# Editing a nanobody against a clostridial ferredoxin

Our target is ferredoxin from Clostridia: MGEKKIKVGLLFPPEKADKPVVTNLVKYNLSFNILKAYISPGKTGTMMMELKGQGEDLDRSLAYLEKEGIQVKVYTDSVIHDEEKCINCGACTAVCPSGALVMNKETWELEFDMDACLLCGHCVRACPARAIKSFDDAVL

Our starting nanobody, numbered sequentially along its chain, is: EVQLVESGGGLVQAGESLRLSCAASGSISSFFLLGWYRQPPGKQREGVAAIYAGGSIEYAESVKGRFAISKANAKNTVYLQMNSLRPEDTAVYYCKVIRNIREYWGQGTQVTVSS

A model of the two together, with the target as the first chain:
């Protein structure tokens, strides 16, 4: 399968918050970045990570996390754009620190690069028409 | 732009089964979420089942074990198999697709379960 880069959200049940689960990811021949984490012993923990490696290594690492009781959600989009609400003001592109959101000036369509996205949420907060929402708010 | 058309709804007796279909006008092989939602009479729309891009499937607790979501990429179609239907499953069922940061909804199909 070739090399892939994915962003994942992890939910640690309270009994897993103090275990060395993330440390064991090094065994899967992948690199990873922690983008955001909130972990406290005895409480539900959350973490957002970027994983990079071969597809089968990534699949094995996600299976390992699930086996250890960690909920895993793969982010393929981090935001949802409602074109009917959008006023084409460009605020979301202006606050995007990585350039993941850009406006095509010929079509006025938002273009989004998930690989560049930092999962910071600035675009959601900046939209005056509330035309952008978090993917987590649009799912079950 | 993706257009979604639901079908397969109808009137059935409690305990029976229905299979809903959602035909998409574009490819669903590159989706980020494929899902079914329902709006019971007088209530807010609620999630029923979803397939995420990584292949994981999530169900609302009220339908676990009775409903099954699936897809056929070659037909650009999402399915909801609904078994052991109950009167409380009565609702308008909507298909949803998320692709390229856009959310697309179908028009809905009525499912009515009589006792």
């Amino acid at each position: 399968m070739g090399e892939k880069k994915i962003k994942v959200g992890l939910l640690f049940p309270p009994e897993k918050a103090d275990k060395p689960v993330v440390t064991n990811l090094v065994k899967y021949n992948l690199s990873f970045n922690i983008l955001k984490a909130y972990i406290s012993p005895g409480k539900t923990g959350t973490m957002m990570m970027e994983l990079k490696g071969q597809g089968e290594d990534l699949d094995r690492s996600l299976a390992y996390l699930e086996k250890e009781g960690i909920q895993v959600k793969v982010y393929t989009d981090s935001v949802i754009h409602d074109e009917e609400k959008c006023i084409n003001c460009g605020a979301c592109t202006a606050v995007c620190p990585s350039g993941a959101l850009v406006m095509n000036k010929e079509t006025w369509e938002l273009e989004f690069d998930m690989d560049a996205c930092l999962l910071c949420g600035h675009c959601v907060r900046a939209c005056p028409a509330r035309a952008i929402k978090s993917f987590d708010d649009a799912v079950l | 732009e993706v257009q979604l058309v639901e079908s397969g709804g109808g009137l059935v007796q409690a305990g029976e089964s229905l299979r809903l279909s959602c035909a998409a006008s574009g490819s669903i092989s590159s989706f980020f979420l494929l899902g079914w939602y329902r709006q019971p009479p007088g209530k807010q729309r609620e999630g029923v089942a979803a397939i995420y891009a990584g292949g994981s499937i999530e169900y609302a607790e009220s339908v676990k074990g009775r409903f099954a979501i699936s897809k056929a990429n070659a037909k650009n179609t999402v399915y909801l198999q609904m078994n052991s239907l109950r009167p409380e499953d009565t609702a308008v069922y909507y298909c949803k697709v998320i692709r390229n940061i856009r959310e697309y909804w179908g028009q809905g199909t009525q499912v009515t379960v009589s006792s």

The structures and binding effects that follow may look plausible, but all are computed and none is measured.

## 1. Lys96Phe and Ile101Tyr

We begin with two edits in the binder's CDR3 loop, Lys96Phe and Ile101Tyr, and predicted binding is much weaker. Originally, Lys96 hydrogen-bonds to the backbone of target Ala138, while Ile101 nestles against target Asp77, Val79, His81 and Phe112. The variant has no reliable placement on the target. Phenylalanine cannot make lysine's bond, and tyrosine may be too bulky, but we cannot separate the two effects.

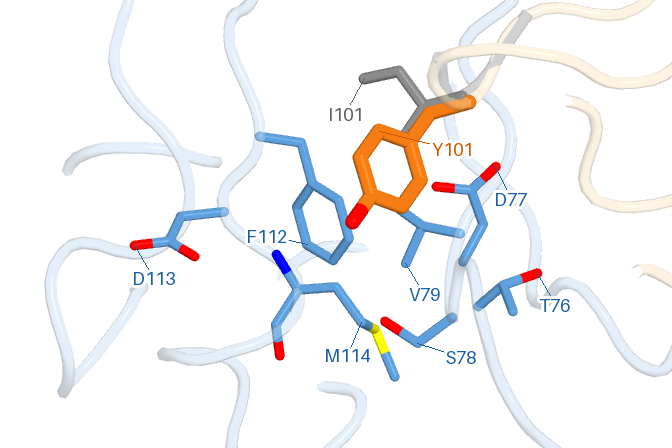
Ile101Tyr laid onto the earlier pose, with the old side chain gray, the new one orange, and target residues including Asp77, Val79 and Phe112 blue. Dashes in these pictures mark polar contacts in a single prediction; some don't hold up in repeat predictions, and the text doesn't count them.

## 2. Ile101Phe

Now take Ile101Phe alone: it comes out behind the starting design in the prediction. Besides packing, the binder's Ile101 uses its backbone to hydrogen-bond with target Asp77 and His81. With phenylalanine, the docking becomes uncertain. Both side chains are hydrophobic, so shape probably matters here.

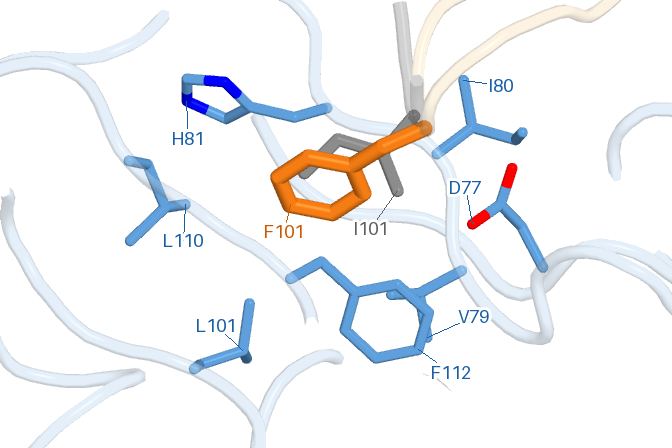
Ile101Phe among target residues including Val79, His81 and Phe112.

## 3. Leu33Tyr and Tyr59Asn

Next we pair Leu33Tyr in CDR1 with Tyr59Asn in CDR2, and computed binding goes up. Where leucine touched target Val139, tyrosine also reaches Phe135 and hydrogen-bonds to the backbone of Leu140. Binder position 59 only grazes Leu140, before and after. Elsewhere, binder Glu103 gains contact with target Ile80, and binder Tyr37 loses its packing against Leu140.

A ring that covers hydrophobic surface and carries a hydroxyl is an attractive explanation, though either edit could contribute. We carry both forward as the working design.

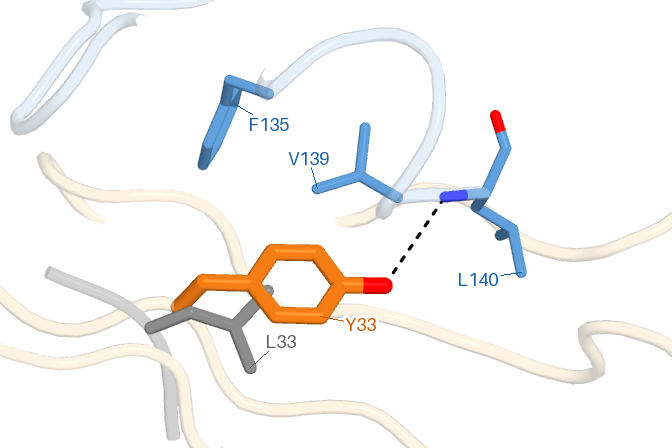
Leu33Tyr beside target Phe135, Val139 and Leu140.

## 4. Tyr52Asn

Tyr52Asn, in CDR2, is predicted to impair binding severely. In the working design, this tyrosine lies against target Lys73, Phe135 and Val139; with asparagine, no convincing complex emerges. A short polar amide is presumably a poor substitute for a ring against two hydrophobic residues and lysine's carbon chain.

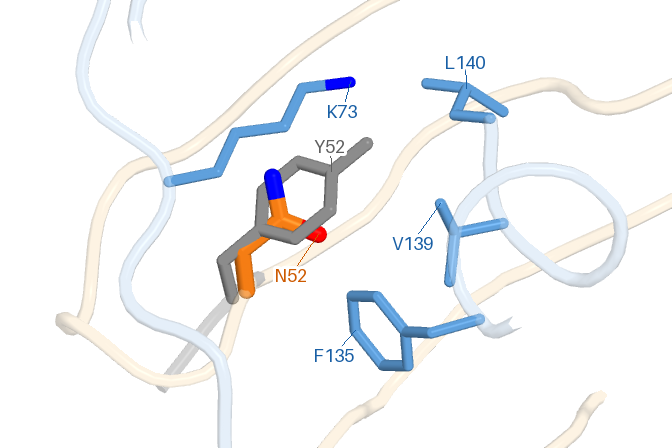
Tyr52Asn overlaid on the earlier pose, with target Lys73, Phe135 and Val139.

## 5. Asn59Trp

With Asn59Trp in CDR2, computed binding goes down sharply. The asparagine only brushes target Leu140, yet the tryptophan variant cannot be placed with confidence. So slight a contact does not explain this result.

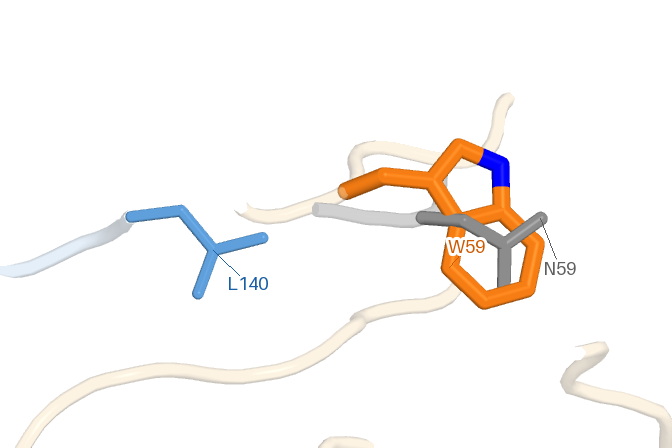
Asn59Trp near target Leu140.

## 6. Tyr52Ile and Arg102His

Combine Tyr52Ile in CDR2 with Arg102His in CDR3, and the variant comes out far behind in the prediction. We give up the ring against target Lys73, Phe135 and Val139, along with an arginine that forms a salt bridge to target Glu83. Histidine is shorter and mostly uncharged. No dependable arrangement remains, and either edit could be responsible.

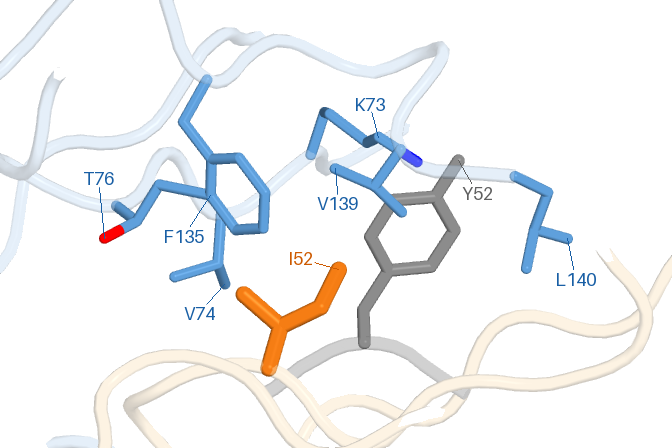
Tyr52Ile with target residues including Lys73, Phe135 and Val139.

## 7. Tyr52Trp and Asn59Leu

Here both edits fall in CDR2, Tyr52Trp and Asn59Leu, and the modelled interface deteriorates. Tryptophan keeps tyrosine's target partners, Lys73, Phe135 and Val139, while Leu59 makes no lasting contact. Binder Phe32 even gains packing against target Tyr75 and Phe135.

But look at the costs. Binder Tyr33 and Tyr37 lose their hydrogen bonds to the target backbone at Leu140 and Ala138, and binder Ala50 parts from Leu140. Perhaps the larger ring shifts the fit, although the leucine may also play a part.

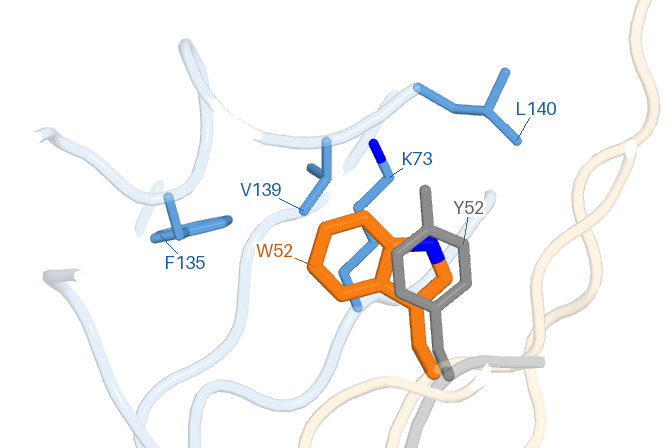
Tyr52Trp alongside target Lys73, Phe135, Val139 and Leu140.

## 8. Lys96Val

Back in CDR3, Lys96Val makes predicted binding much weaker. Valine's side chain has neither the reach nor the donor group for lysine's hydrogen bond to the backbone of target Ala138, and the binder finds no clear position. This time the edit stands alone, so we have better grounds to think the lysine matters.

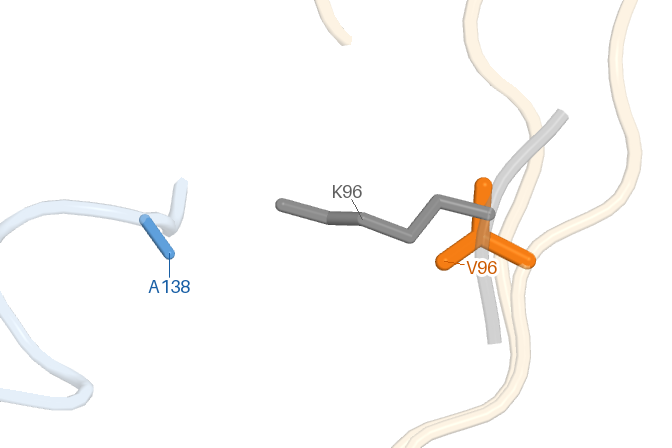
Lys96Val near target Ala138.

## 9. Arg102Ala

Arg102Ala, further along CDR3, sends computed binding steeply down. Arginine both rests against target Glu83 and pairs with its charge. A methyl group cannot reproduce that, and the docking is unresolved. Together with the histidine variant, this suggests a need for a long, positive side chain.

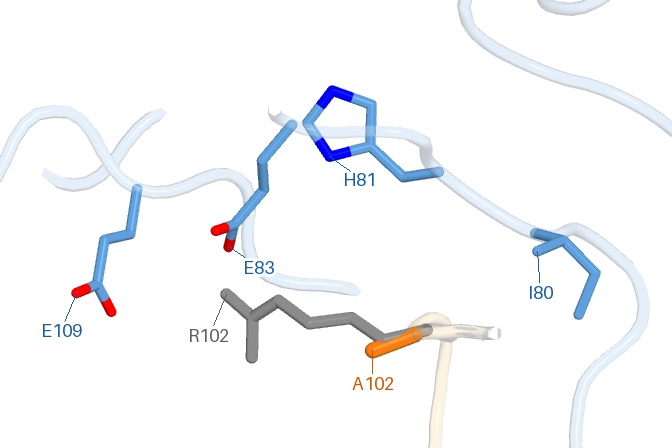
Arg102Ala superimposed on the earlier pose, with target Ile80, His81, Glu83 and Glu109.

## 10. Tyr33Val and Ile98Tyr

Tyr33Val in CDR1 and Ile98Tyr in CDR3 are together predicted to impair binding greatly. Binder Tyr33 covers target Phe135 and Val139, while binder Ile98 meets target Ile80 and Phe135. The variant yields no trustworthy complex. Shrinking one side chain may leave a gap and enlarging the other may crowd the same patch, but neither is tested alone.

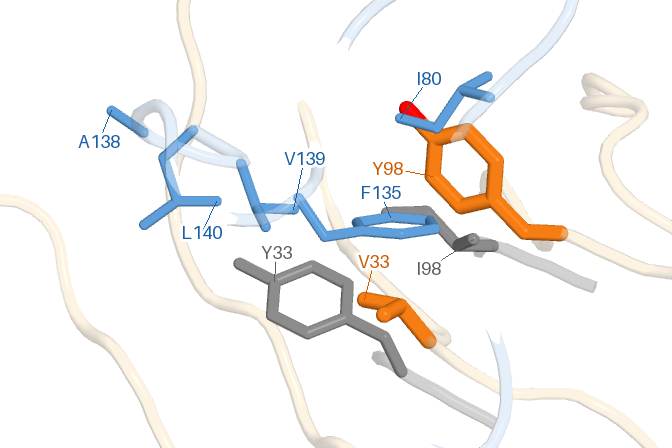
Ile98Tyr and Tyr33Val with target Ile80, Phe135, Ala138 and Val139.

## 11. Phe31Asn

With Phe31Asn in CDR1, predicted binding is stronger. The phenylalanine has no consistent target partner, and asparagine just skims target Thr76. Meanwhile, binder Ile98 regains packing against target Ala138, a contact it had at the start. Replacing an idle hydrophobic ring may help the loops settle, though the local contacts explain little. This edit joins the working design.

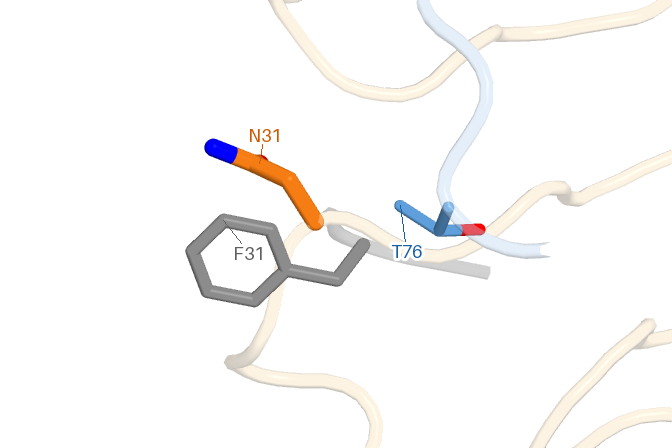
Phe31Asn near target Thr76.

## 12. Tyr33Leu and Tyr52Ile

Now we make Tyr33Leu in CDR1 and Tyr52Ile in CDR2, and the variant falls far behind in the prediction. Both binder rings lie against target Phe135 and Val139, and without them the placement is uncertain. The starting design docks with Leu33, which casts suspicion on Ile52 without isolating it. Hydrophobicity alone seems insufficient for this pair.

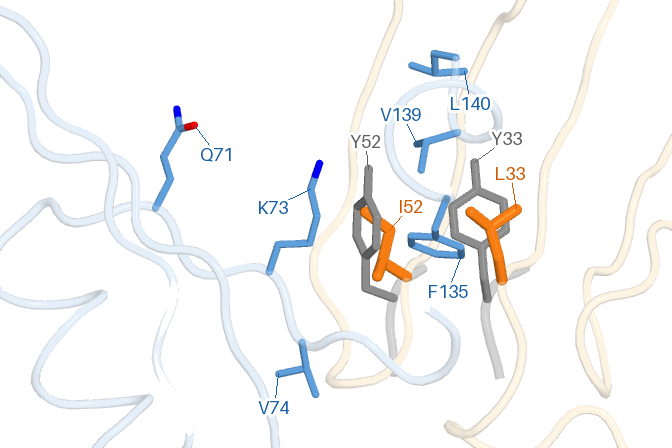
Tyr52Ile and Tyr33Leu with target Lys73, Phe135, Val139 and their neighbours.

## 13. Glu103Tyr

After Glu103Tyr in CDR3, the modelled interface deteriorates badly. Tyrosine keeps glutamate's contact with target Ile80 but loses the salt bridge to target Lys133. Binder Tyr37 also loses its hydrogen bond to target Ala138, and binder Ile98 its packing there. Since the local packing survives, the missing negative charge is a likely cause.

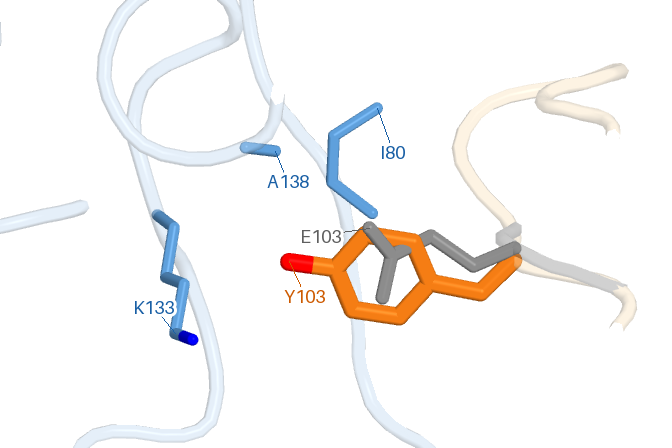
Glu103Tyr with target Ile80, Lys133 and Ala138.

## 14. Tyr52Lys

Returning to CDR2 with Tyr52Lys, we find much weaker predicted binding. The ring against target Lys73, Phe135 and Val139 is gone, and no settled complex appears. Repulsion from Lys73 may contribute, but neutral asparagine also fares poorly, so loss of aromatic surface is the broader explanation.

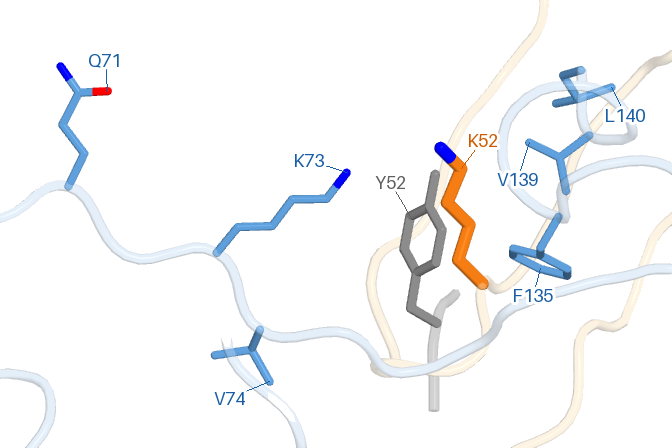
Tyr52Lys among target residues including Lys73, Phe135 and Val139.

## 15. Ala50Pro

Computed binding drops a long way with Ala50Pro, at the start of CDR2. Alanine touches target Leu140, whereas proline holds no stable contact. Binder Glu58 also lets go of Leu140, and binder Tyr37 and Ile98 lose their interactions with target Ala138. Proline restricts the backbone and lacks an amide hydrogen, so a local distortion could account for these wider losses.

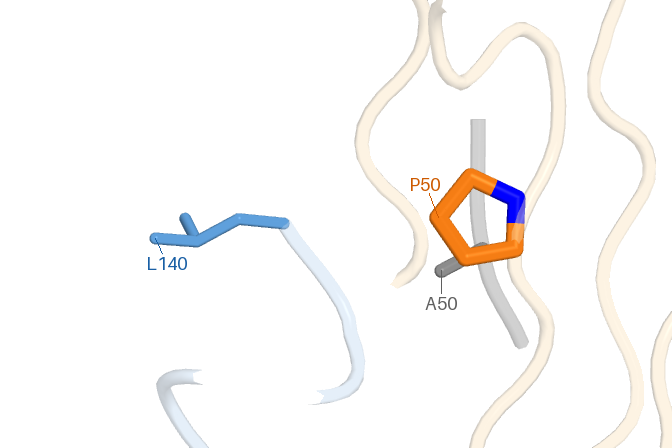
Ala50Pro near target Leu140.

## 16. Tyr33Arg

Tyr33Arg, in CDR1, comes out far behind the working design in the prediction. Tyrosine sits against target Phe135 and Val139; with arginine, we get no credible docking. A flexible, charged side chain probably suits this hydrophobic patch poorly.

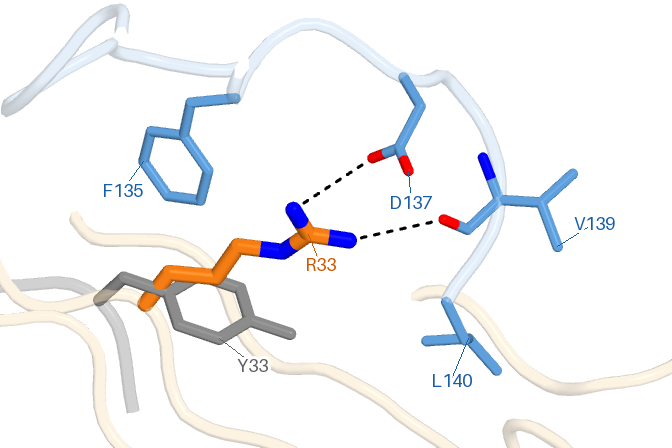
Tyr33Arg with target Phe135, Asp137, Val139 and Leu140.

## What this target wants from a binder

The best design overall carries Phe31Asn, Leu33Tyr and Tyr59Asn. Its predicted binding is far stronger than the starting design's, and its interface is modelled with moderate confidence.

Here is its sequence: EVQLVESGGGLVQAGESLRLSCAASGSISSNFYLGWYRQPPGKQREGVAAIYAGGSIENAESVKGRFAISKANAKNTVYLQMNSLRPEDTAVYYCKVIRNIREYWGQGTQVTVSS

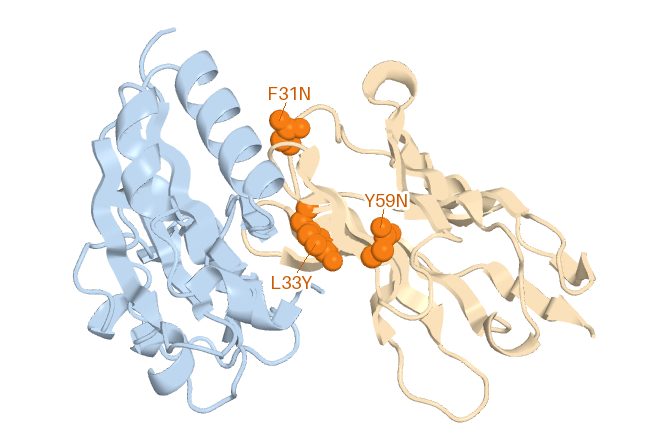
The whole final complex, with the target pale blue, the binder pale orange, and side chains that differ from the start as orange spheres.

So what do the predictions favor? First, they favor aromatic cover for target Phe135 and Val139, supplied by binder tyrosines 33 and 52. Tyr33's hydrogen bond to target Leu140 is absent from the final model, so packing looks like its more lasting role. Nearby, the binder keeps a small Ala50 against Leu140 and a branched Ile98 across target Ile80, Phe135 and Ala138.

Second, they favor specific partners in CDR3: Lys96 donating a hydrogen bond to the backbone of target Ala138, positive Arg102 facing target Glu83, and negative Glu103 facing target Lys133. At binder position 101, whose backbone bonds to target Asp77 and His81, isoleucine is preferred to an aromatic ring.

Finally, at the margins, the favored design has small polar asparagines at binder positions 31 and 59, though only the former's benefit is seen in isolation. The predictions argue against removing the CDR3 charges, giving up the rings at 33 and 52, or introducing proline at 50 or tryptophan at 59.